# Mutating a minibinder against a Kalanchoe helical domain protein

The target was a bifunctional inhibitor/plant lipid transfer protein/seed storage helical domain-containing protein from Kalanchoe fedtschenkoi, or possibly one domain of it.

Target sequence: MATQVVTLTLISCVLISIQTQEVAAQCEGQLGEVVNNCLPYINFEANPIDVPSEDCCEAFGSLDVTCACNYLTKYPKSYGNVSRKNFVYAAVDCDRAPRHGNLCGIKY

Starting minibinder, 74 residues: GEDDENRVNFAKRLAKKVMRDYRKENGDKAPKKELKEAAEEAIKEYLDDSDEEFRKLSKDNYKEMVDELADEMV

Predicted complex (target, then binder):
């Protein structure tokens, strides 16, 4: 009993650690707020000449954009309606990236 | 191509945002001329930092674009 309980406990801790580390992003909460406020501009069907609202740009204000890019690249299904391209354009529109560059693999 | 279209669309969003911000700072009654001038200045800075691939967005074309966008903003 004690040997099997210890073995199962160790395996469970490893499995729990693996599952909890699948989403290793310091910016996850801030990214969620950006998605909530910016979805009309960053979804795949967004109107390409719509300017992000002030609420959207405020949410971008504290976002670590590099962290968010890595998360969206590694876990695209977590935000399946978010276009990486439109996310980058919104970040640029909100002054969170230079107006020319390469971000998230998107040249702009 | 697509890169040119994306950059033209960015220039349109830049102009619209600059004009929106100008009105917010200077009042809803700011003259359209001042909105257009602010947007044109921002677009010029953008073009000066761009490579030559922005053939669709020439100096004359962006002024016409800004005029149209300013009329749409009311």
């Amino acid at each position: 009993m004690a040997t099997q309980v210890v073995t199962l406990t160790l395996i469970s801790c490893v499995l729990i650690s693996i599952q909890t580390q699948e989403v290793a992003a310091q910016c996850e909460g801030q990214l969620g707020e950006v998605v909530n406020n910016c979805l009309p501009y960053i979804n795949f069907e967004a109107n390409p000449i719509d300017v992000p609202s002030e609420d959207c740009c405020e949410a971008f204000g504290s976002l670590d954009v590099t962290c968010a890019c890595n998360y969206l690249t590694k876990y695209p299904k977590s935000y399946g309606n978010v276009s990486r391209k439109n996310f980058v354009y919104a970040a640029v529109d909100c002054d969170r990236a230079p107006r020319h560059g390469n971000l998230c693999g998107i040249k702009y | 191509g697509e890169d040119d279209e994306n950059r033209v669309n960015f220039a349109k969003r830049l102009a619209k945002k600059v004009m929106r911000d100008y009105r917010k700072e200077n009042g809803d009654k700011a003259p359209k001329k001042e909105l257009k001038e602010a947007a044109e200045e921002a677009i010029k800075e953008y073009l000066d930092d761009s490579d030559e691939e922005f053939r669709k967005l020439s100096k004359d074309n962006y002024k016409e674009m800004v005029d149209e966008l300013a009329d749409e903003m009311v």

The site combined the target's P48–P52 loop with a helix bearing K85, Y89, V92 and D93. Around these lay E54, D95, R99, H100 and the strand residues K107 and Y108. The binder rested its first helix across the site, while its second helix reached target H100.

All structures and binding outcomes here were predicted, with no affinity measurements behind them. Each mutant was built from and compared with the reference, the best design up to that point. Mutations always refer to the binder.

## 1. R7W and R13M

Both positions lay in helix 1. R7 had no stable partner, whereas R13 formed a salt bridge with target D93, hydrogen-bonded to the P48 backbone and lay against P48, I49 and D50. The pair was predicted to be very harmful, and the mutant could not be placed reliably. Methionine probably could not replace arginine's polar bonds, although R7W may have contributed.

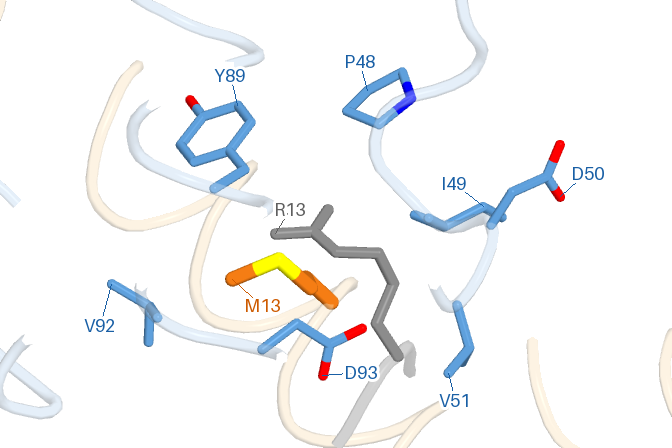
R13M (old side chain gray, new orange) is shown with target residues in blue, including P48, I49 and D93. These views use one predicted model apiece and draw its polar contacts as dashes; the text follows the consensus of the predictions, so the two can differ.

## 2. K12L

K12, in helix 1, leaned on target I49. Leucine here was predicted to be harmful. It still met I49, but binder N9 no longer did. Lysine's charge may have suited this loop, which carries the acidic D50.

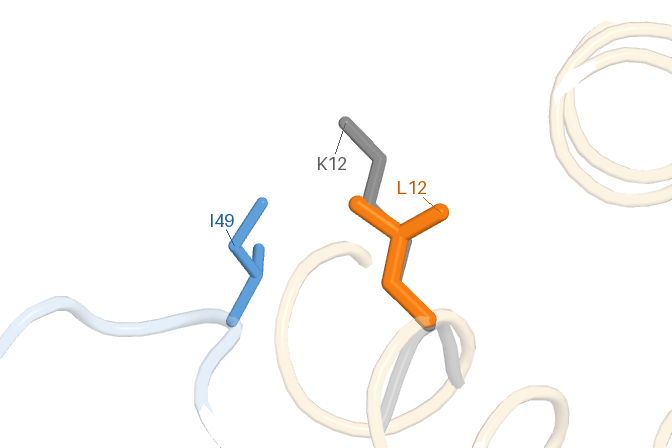
K12L is shown beside target I49.

## 3. K16L

One turn along, K16 hydrogen-bonded to the backbone of target I49 and touched V51. The prediction marked this mutation as harmful. Leucine rested on I49, while binder N9 lost target I49 and binder R13 lost target D50. Hydrophobic contact apparently did not make up for the hydrogen bond.

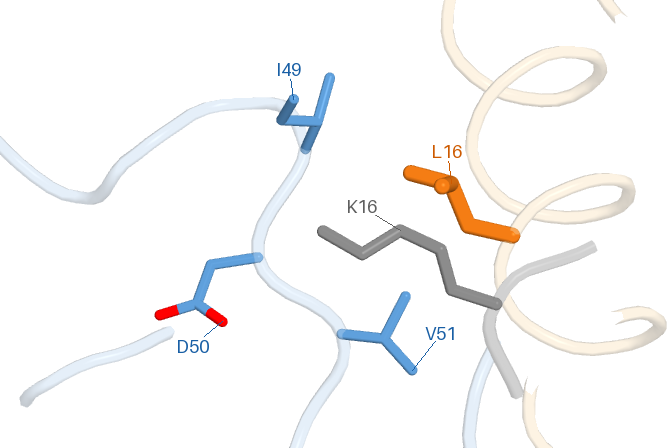
K16L is shown with target I49, D50 and V51.

## 4. F10A and R13V

F10, in helix 1, lay against target V92 and R99, and R13 linked the target's P48 loop to D93. Together the mutations were predicted to be harmful. A10 touched target Y108, V13 met I49, Y89 and D93, and the binder's N-terminal end gained contacts with target K85 and K107. Losing arginine's polar bonds was a plausible cause, though inseparable from losing the ring.

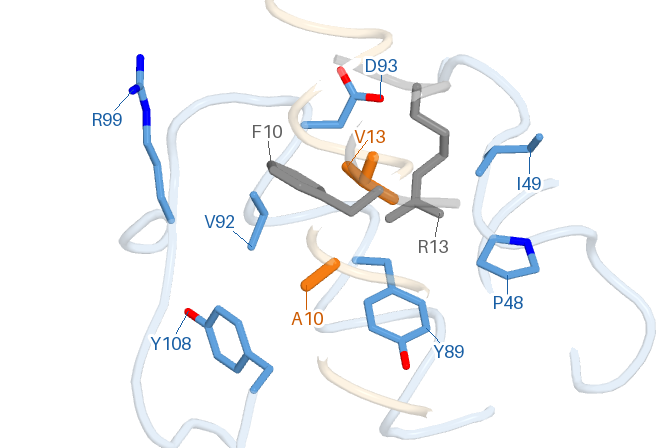
R13V and F10A are shown with target residues including I49, V92, D93 and Y108.

## 5. F10V and D49T

F10 contacted target V92 and R99, while D49, in helix 2, only grazed target H100. This combination was predicted to be harmless but brought no clear gain, so the reference stayed. V10 met target Y89 and Y108, T49 hydrogen-bonded to H100, and binder N6 bonded to the target's K107 backbone. These gains may have offset the missing ring and the packing lost by binder N6 and N9.

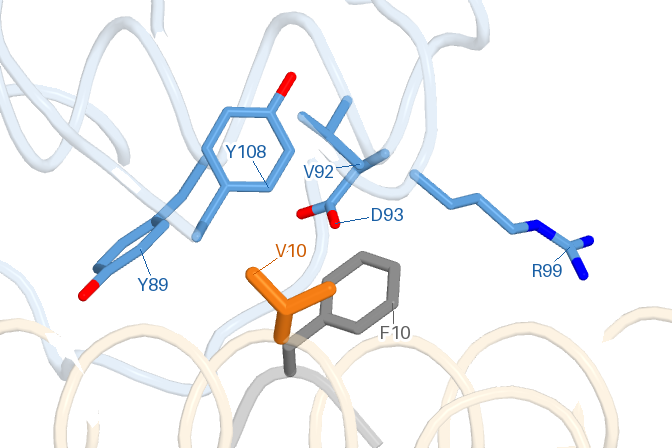
F10V is shown with target Y89, V92, D93, R99 and Y108.

## 6. K16L and Y46S

K16 bonded to the target's I49 backbone. Y46, in helix 2, rested on target H100 and hydrogen-bonded to it through its own backbone. The double mutation was predicted to be severely harmful. L16 again only packed against I49, while S46 kept the backbone bond and traded packing for a side-chain bond to H100. Since K16L alone cost less, removing the tyrosine probably added damage.

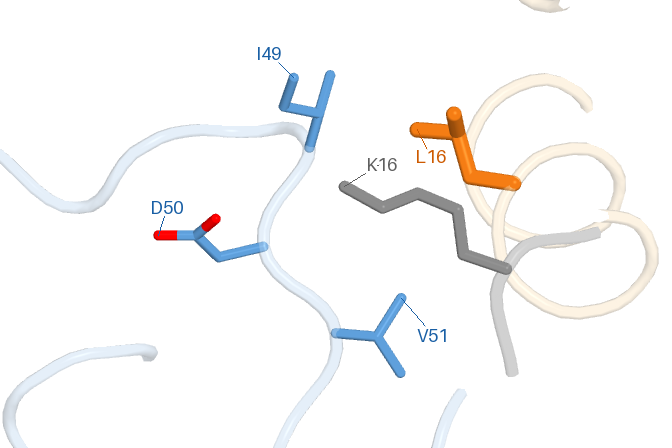
K16L is shown near target I49, D50 and V51.

## 7. E2I and R13E

E2, at the start of helix 1, brushed target K85, and R13 paired with target D93. These changes were predicted to be very harmful, leaving no trustworthy binding geometry. Glutamate at position 13 would likely repel D93, although the share owed to E2I was unknown.

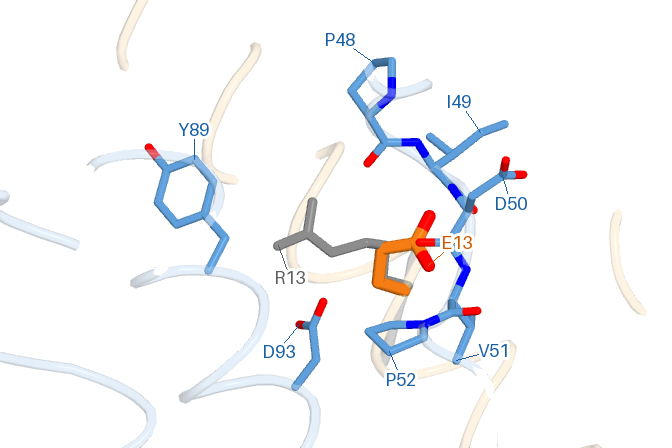
R13E, with the mutant laid onto the earlier design's pose, is shown with target residues including P48, D50 and D93.

## 8. N9W and L14Y

In helix 1, N9 touched target P48 and I49, and L14 touched target R99. Introducing both aromatics was predicted to be strongly harmful. W9 reached target P48, K85 and Y89, and Y14 stayed on R99. Binder N6 lost Y89 and binder F10 lost R99, suggesting that the bulkier rings displaced their neighbours.

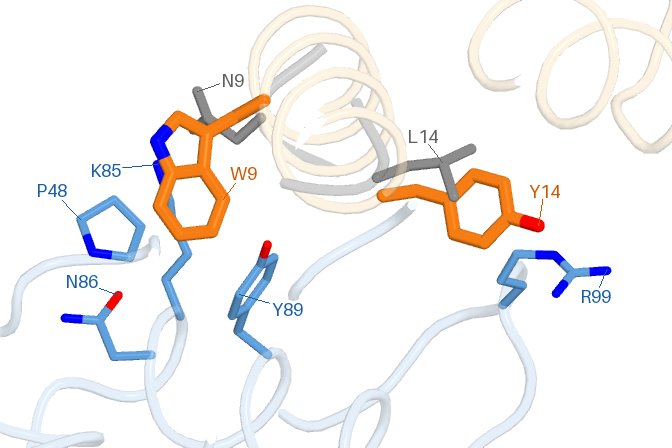
N9W and L14Y, with the old binder laid onto the new pose, are shown with target P48, K85, N86, Y89 and R99.

## 9. R13L

R13 held target D93 and the P48 backbone. Changing it alone to leucine was predicted to be very harmful, and no dependable pose emerged. This isolated position 13, where arginine's reach, charge and hydrogen bonding probably tied the target's loop and helix to the binder.

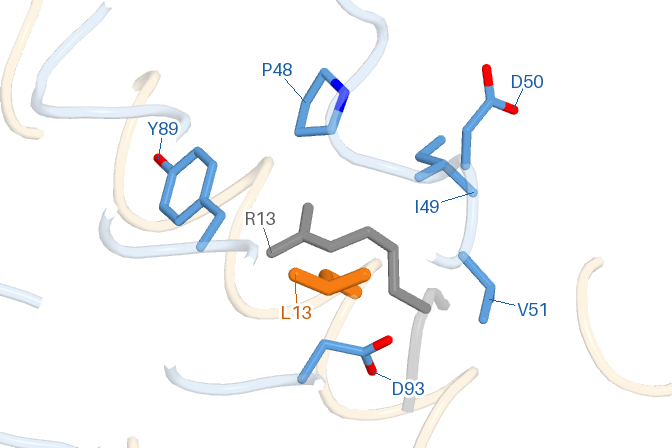
R13L is shown with target residues including P48, I49 and D93.

## 10. D3E and K17R

In helix 1, D3 had no lasting contact, while K17 touched target V51 and D93 and formed a salt bridge with D95. The pair was predicted to be helpful, and this mutant became the reference. E3 just reached target K107. R17 kept V51 and the salt bridge and added a hydrogen bond to the D93 backbone, despite approaching the target's positive R99. That bond could explain the gain, but neither mutation was tested alone.

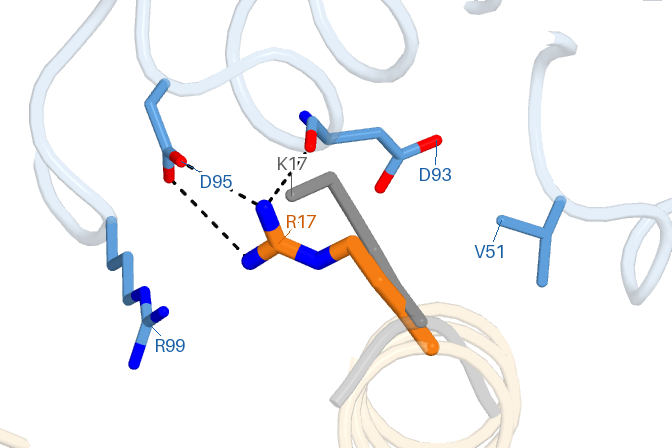
K17R is shown with target V51, D93, D95 and R99.

## 11. R13L

In the new reference, R13 still engaged target D93 and the P48 backbone. Leucine was again predicted to be very harmful. It contacted target I49, V51, Y89 and D93 without polar bonds, and binder R17 lost its salt bridge to D95. The nearby arginine apparently could not stand in for R13.

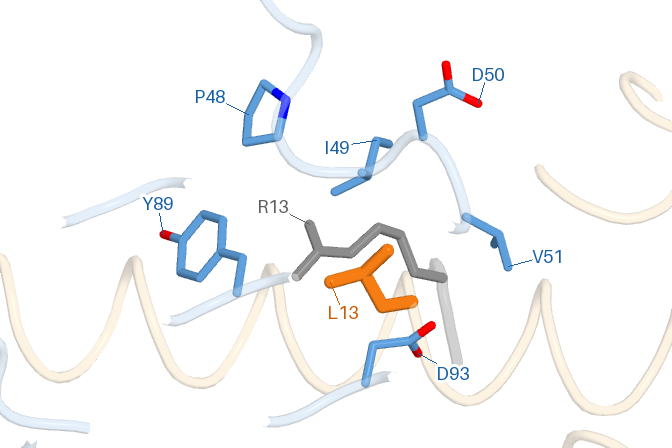
R13L is shown with target residues including I49, V51, Y89 and D93.

## 12. N6I and K12E

N6, in helix 1, lay against target K85 and Y89, and K12 against target I49. The predicted effect was severely harmful. Both replacements kept those partners, and I6 added target I106, but the salt bridge from binder E2 to target K85 disappeared, as did binder F10's contact with R99. A preference for positive charge at position 12 would fit both this and K12L, though N6I may share the blame.

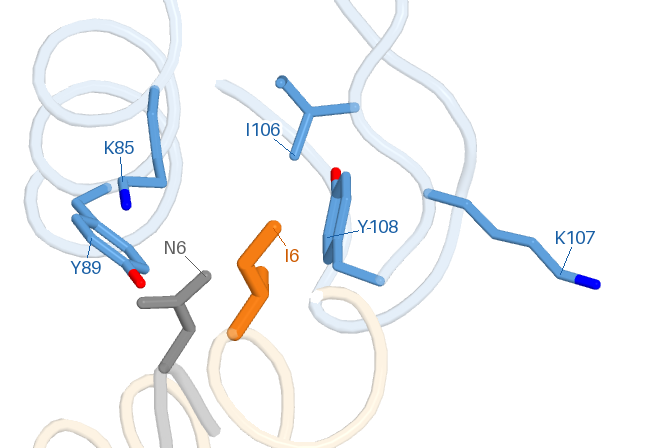
N6I is shown with target K85, Y89, I106, K107 and Y108.

## 13. L69H

L69 sat in helix 4, with no persistent target contact. Histidine was predicted to be helpful and joined D3E and K17R in the reference. H69 made no stable contact either, and binder Y46 lost its backbone bond to target H100. The contacts did not explain the improvement.

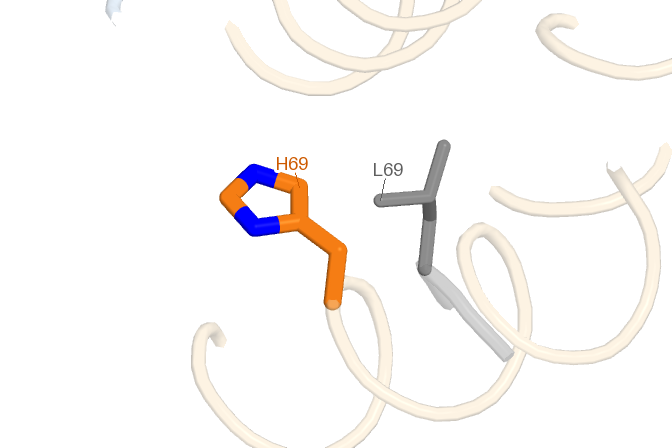
L69H is shown with no target residue close enough to draw.

## 14. Y46F

Y46 now rested on target R99 and H100. Removing its hydroxyl was predicted to be very harmful. F46 kept only H100, and in helix 1, E3, N6 and F10 lost their packing against target K107, K85 and Y89, respectively. The complete tyrosine may have helped seat the binder, consistent with the serine mutant.

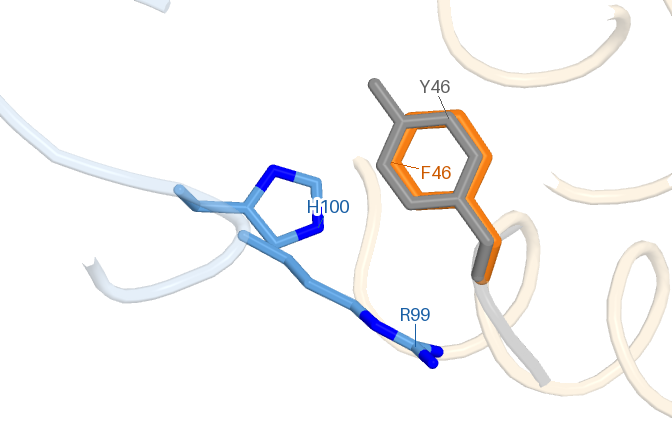
Y46F is shown with target R99 and H100.

## 15. R7L and P31T

R7 lay near the similarly charged target K107, while P31, in a binder loop, had no regular partner. Replacing both was predicted to be strongly harmful. Neither new residue engaged the target consistently, and binder E3, N6 and F10 lost packing against target K107, K85 and D93, respectively. The cause was unclear, though a change in the binder's own conformation was possible.

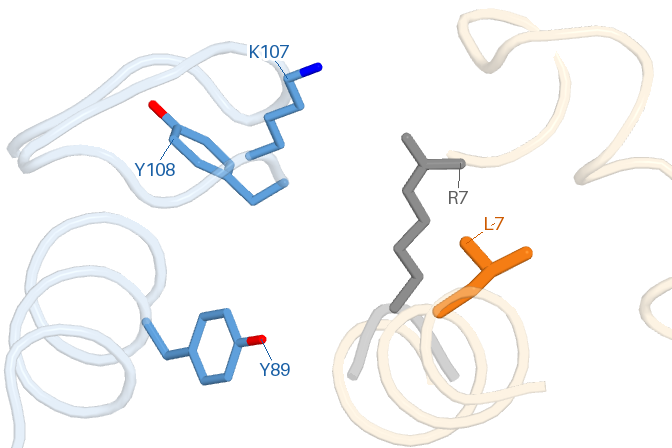
R7L is shown with target Y89, K107 and Y108.

## 16. D51P

Binder D51, in the loop after helix 2, made no sustained target contact. Proline there was predicted to be harmful, even though it gained packing against target H100. Its rigid backbone may have suited the loop poorly.

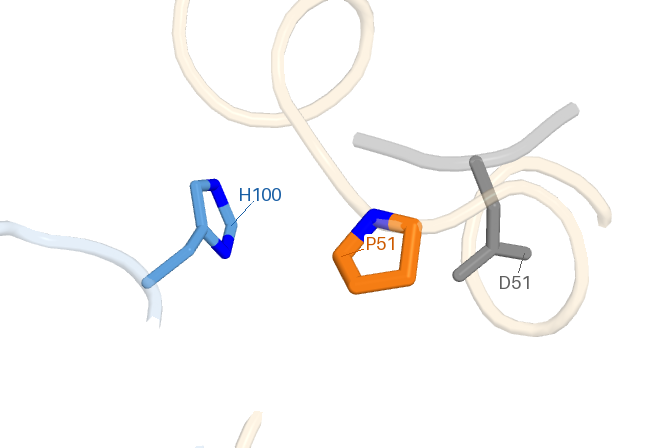
D51P is shown beside target H100.

## 17. R20L and D49F

R20, in helix 1, hydrogen-bonded to the backbone of target P52, and binder D49 skimmed target H100. This pairing was predicted to be very harmful, with no credible placement on the target. Leucine's inability to make that bond offered one explanation, and phenylalanine's bulk near H100 another.

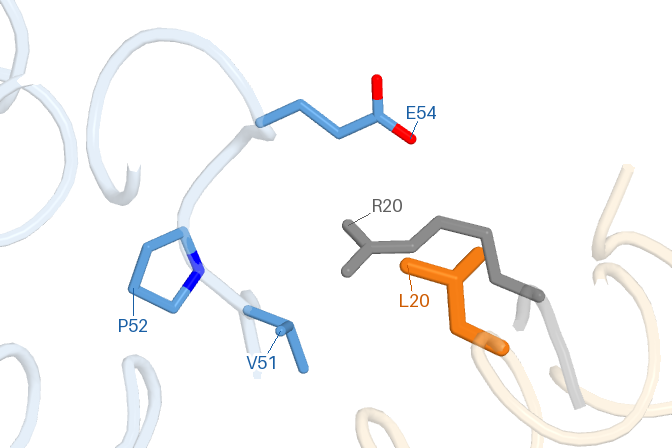
R20L is shown with target V51, P52 and E54.

## The final design and what the target favored

The best design was mutant 13, carrying D3E, K17R and L69H. It was predicted to be far better than the start, with a confidently modelled interface.

Final sequence: GEEDENRVNFAKRLAKRVMRDYRKENGDKAPKKELKEAAEEAIKEYLDDSDEEFRKLSKDNYKEMVDEHADEMV

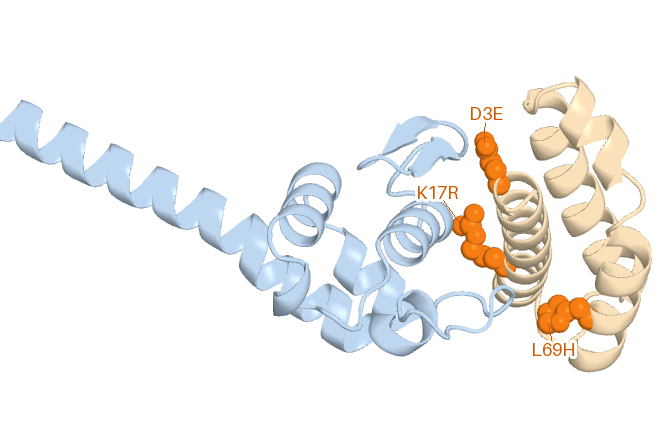
The final complex is shown with the target pale blue, the binder pale orange and side chains that differ from the start as orange spheres.

The predictions favored long, positive side chains along helix 1, able to reach the target's acidic groups and backbone carbonyls. Binder R13, spanning target D93 and P48, had the strongest support, and lysine beat leucine at positions 12 and 16. Binder R17, by target D93 and D95, and R20, by target P52, fitted the pattern, although their evidence came from paired mutations.

Elsewhere, the models favored tyrosine at binder position 46, against target R99 and H100. Position 10 supplied hydrophobic packing, with valine tolerated alongside D49T, and histidine was preferred to leucine at 69 for reasons the interface did not reveal. The predictions argued against hydrophobic or acidic replacements for the basic interface residues, bulky aromatics at 9 and 14 together, and proline at 51. Extra packing was generally a poor trade for a well-placed polar bond.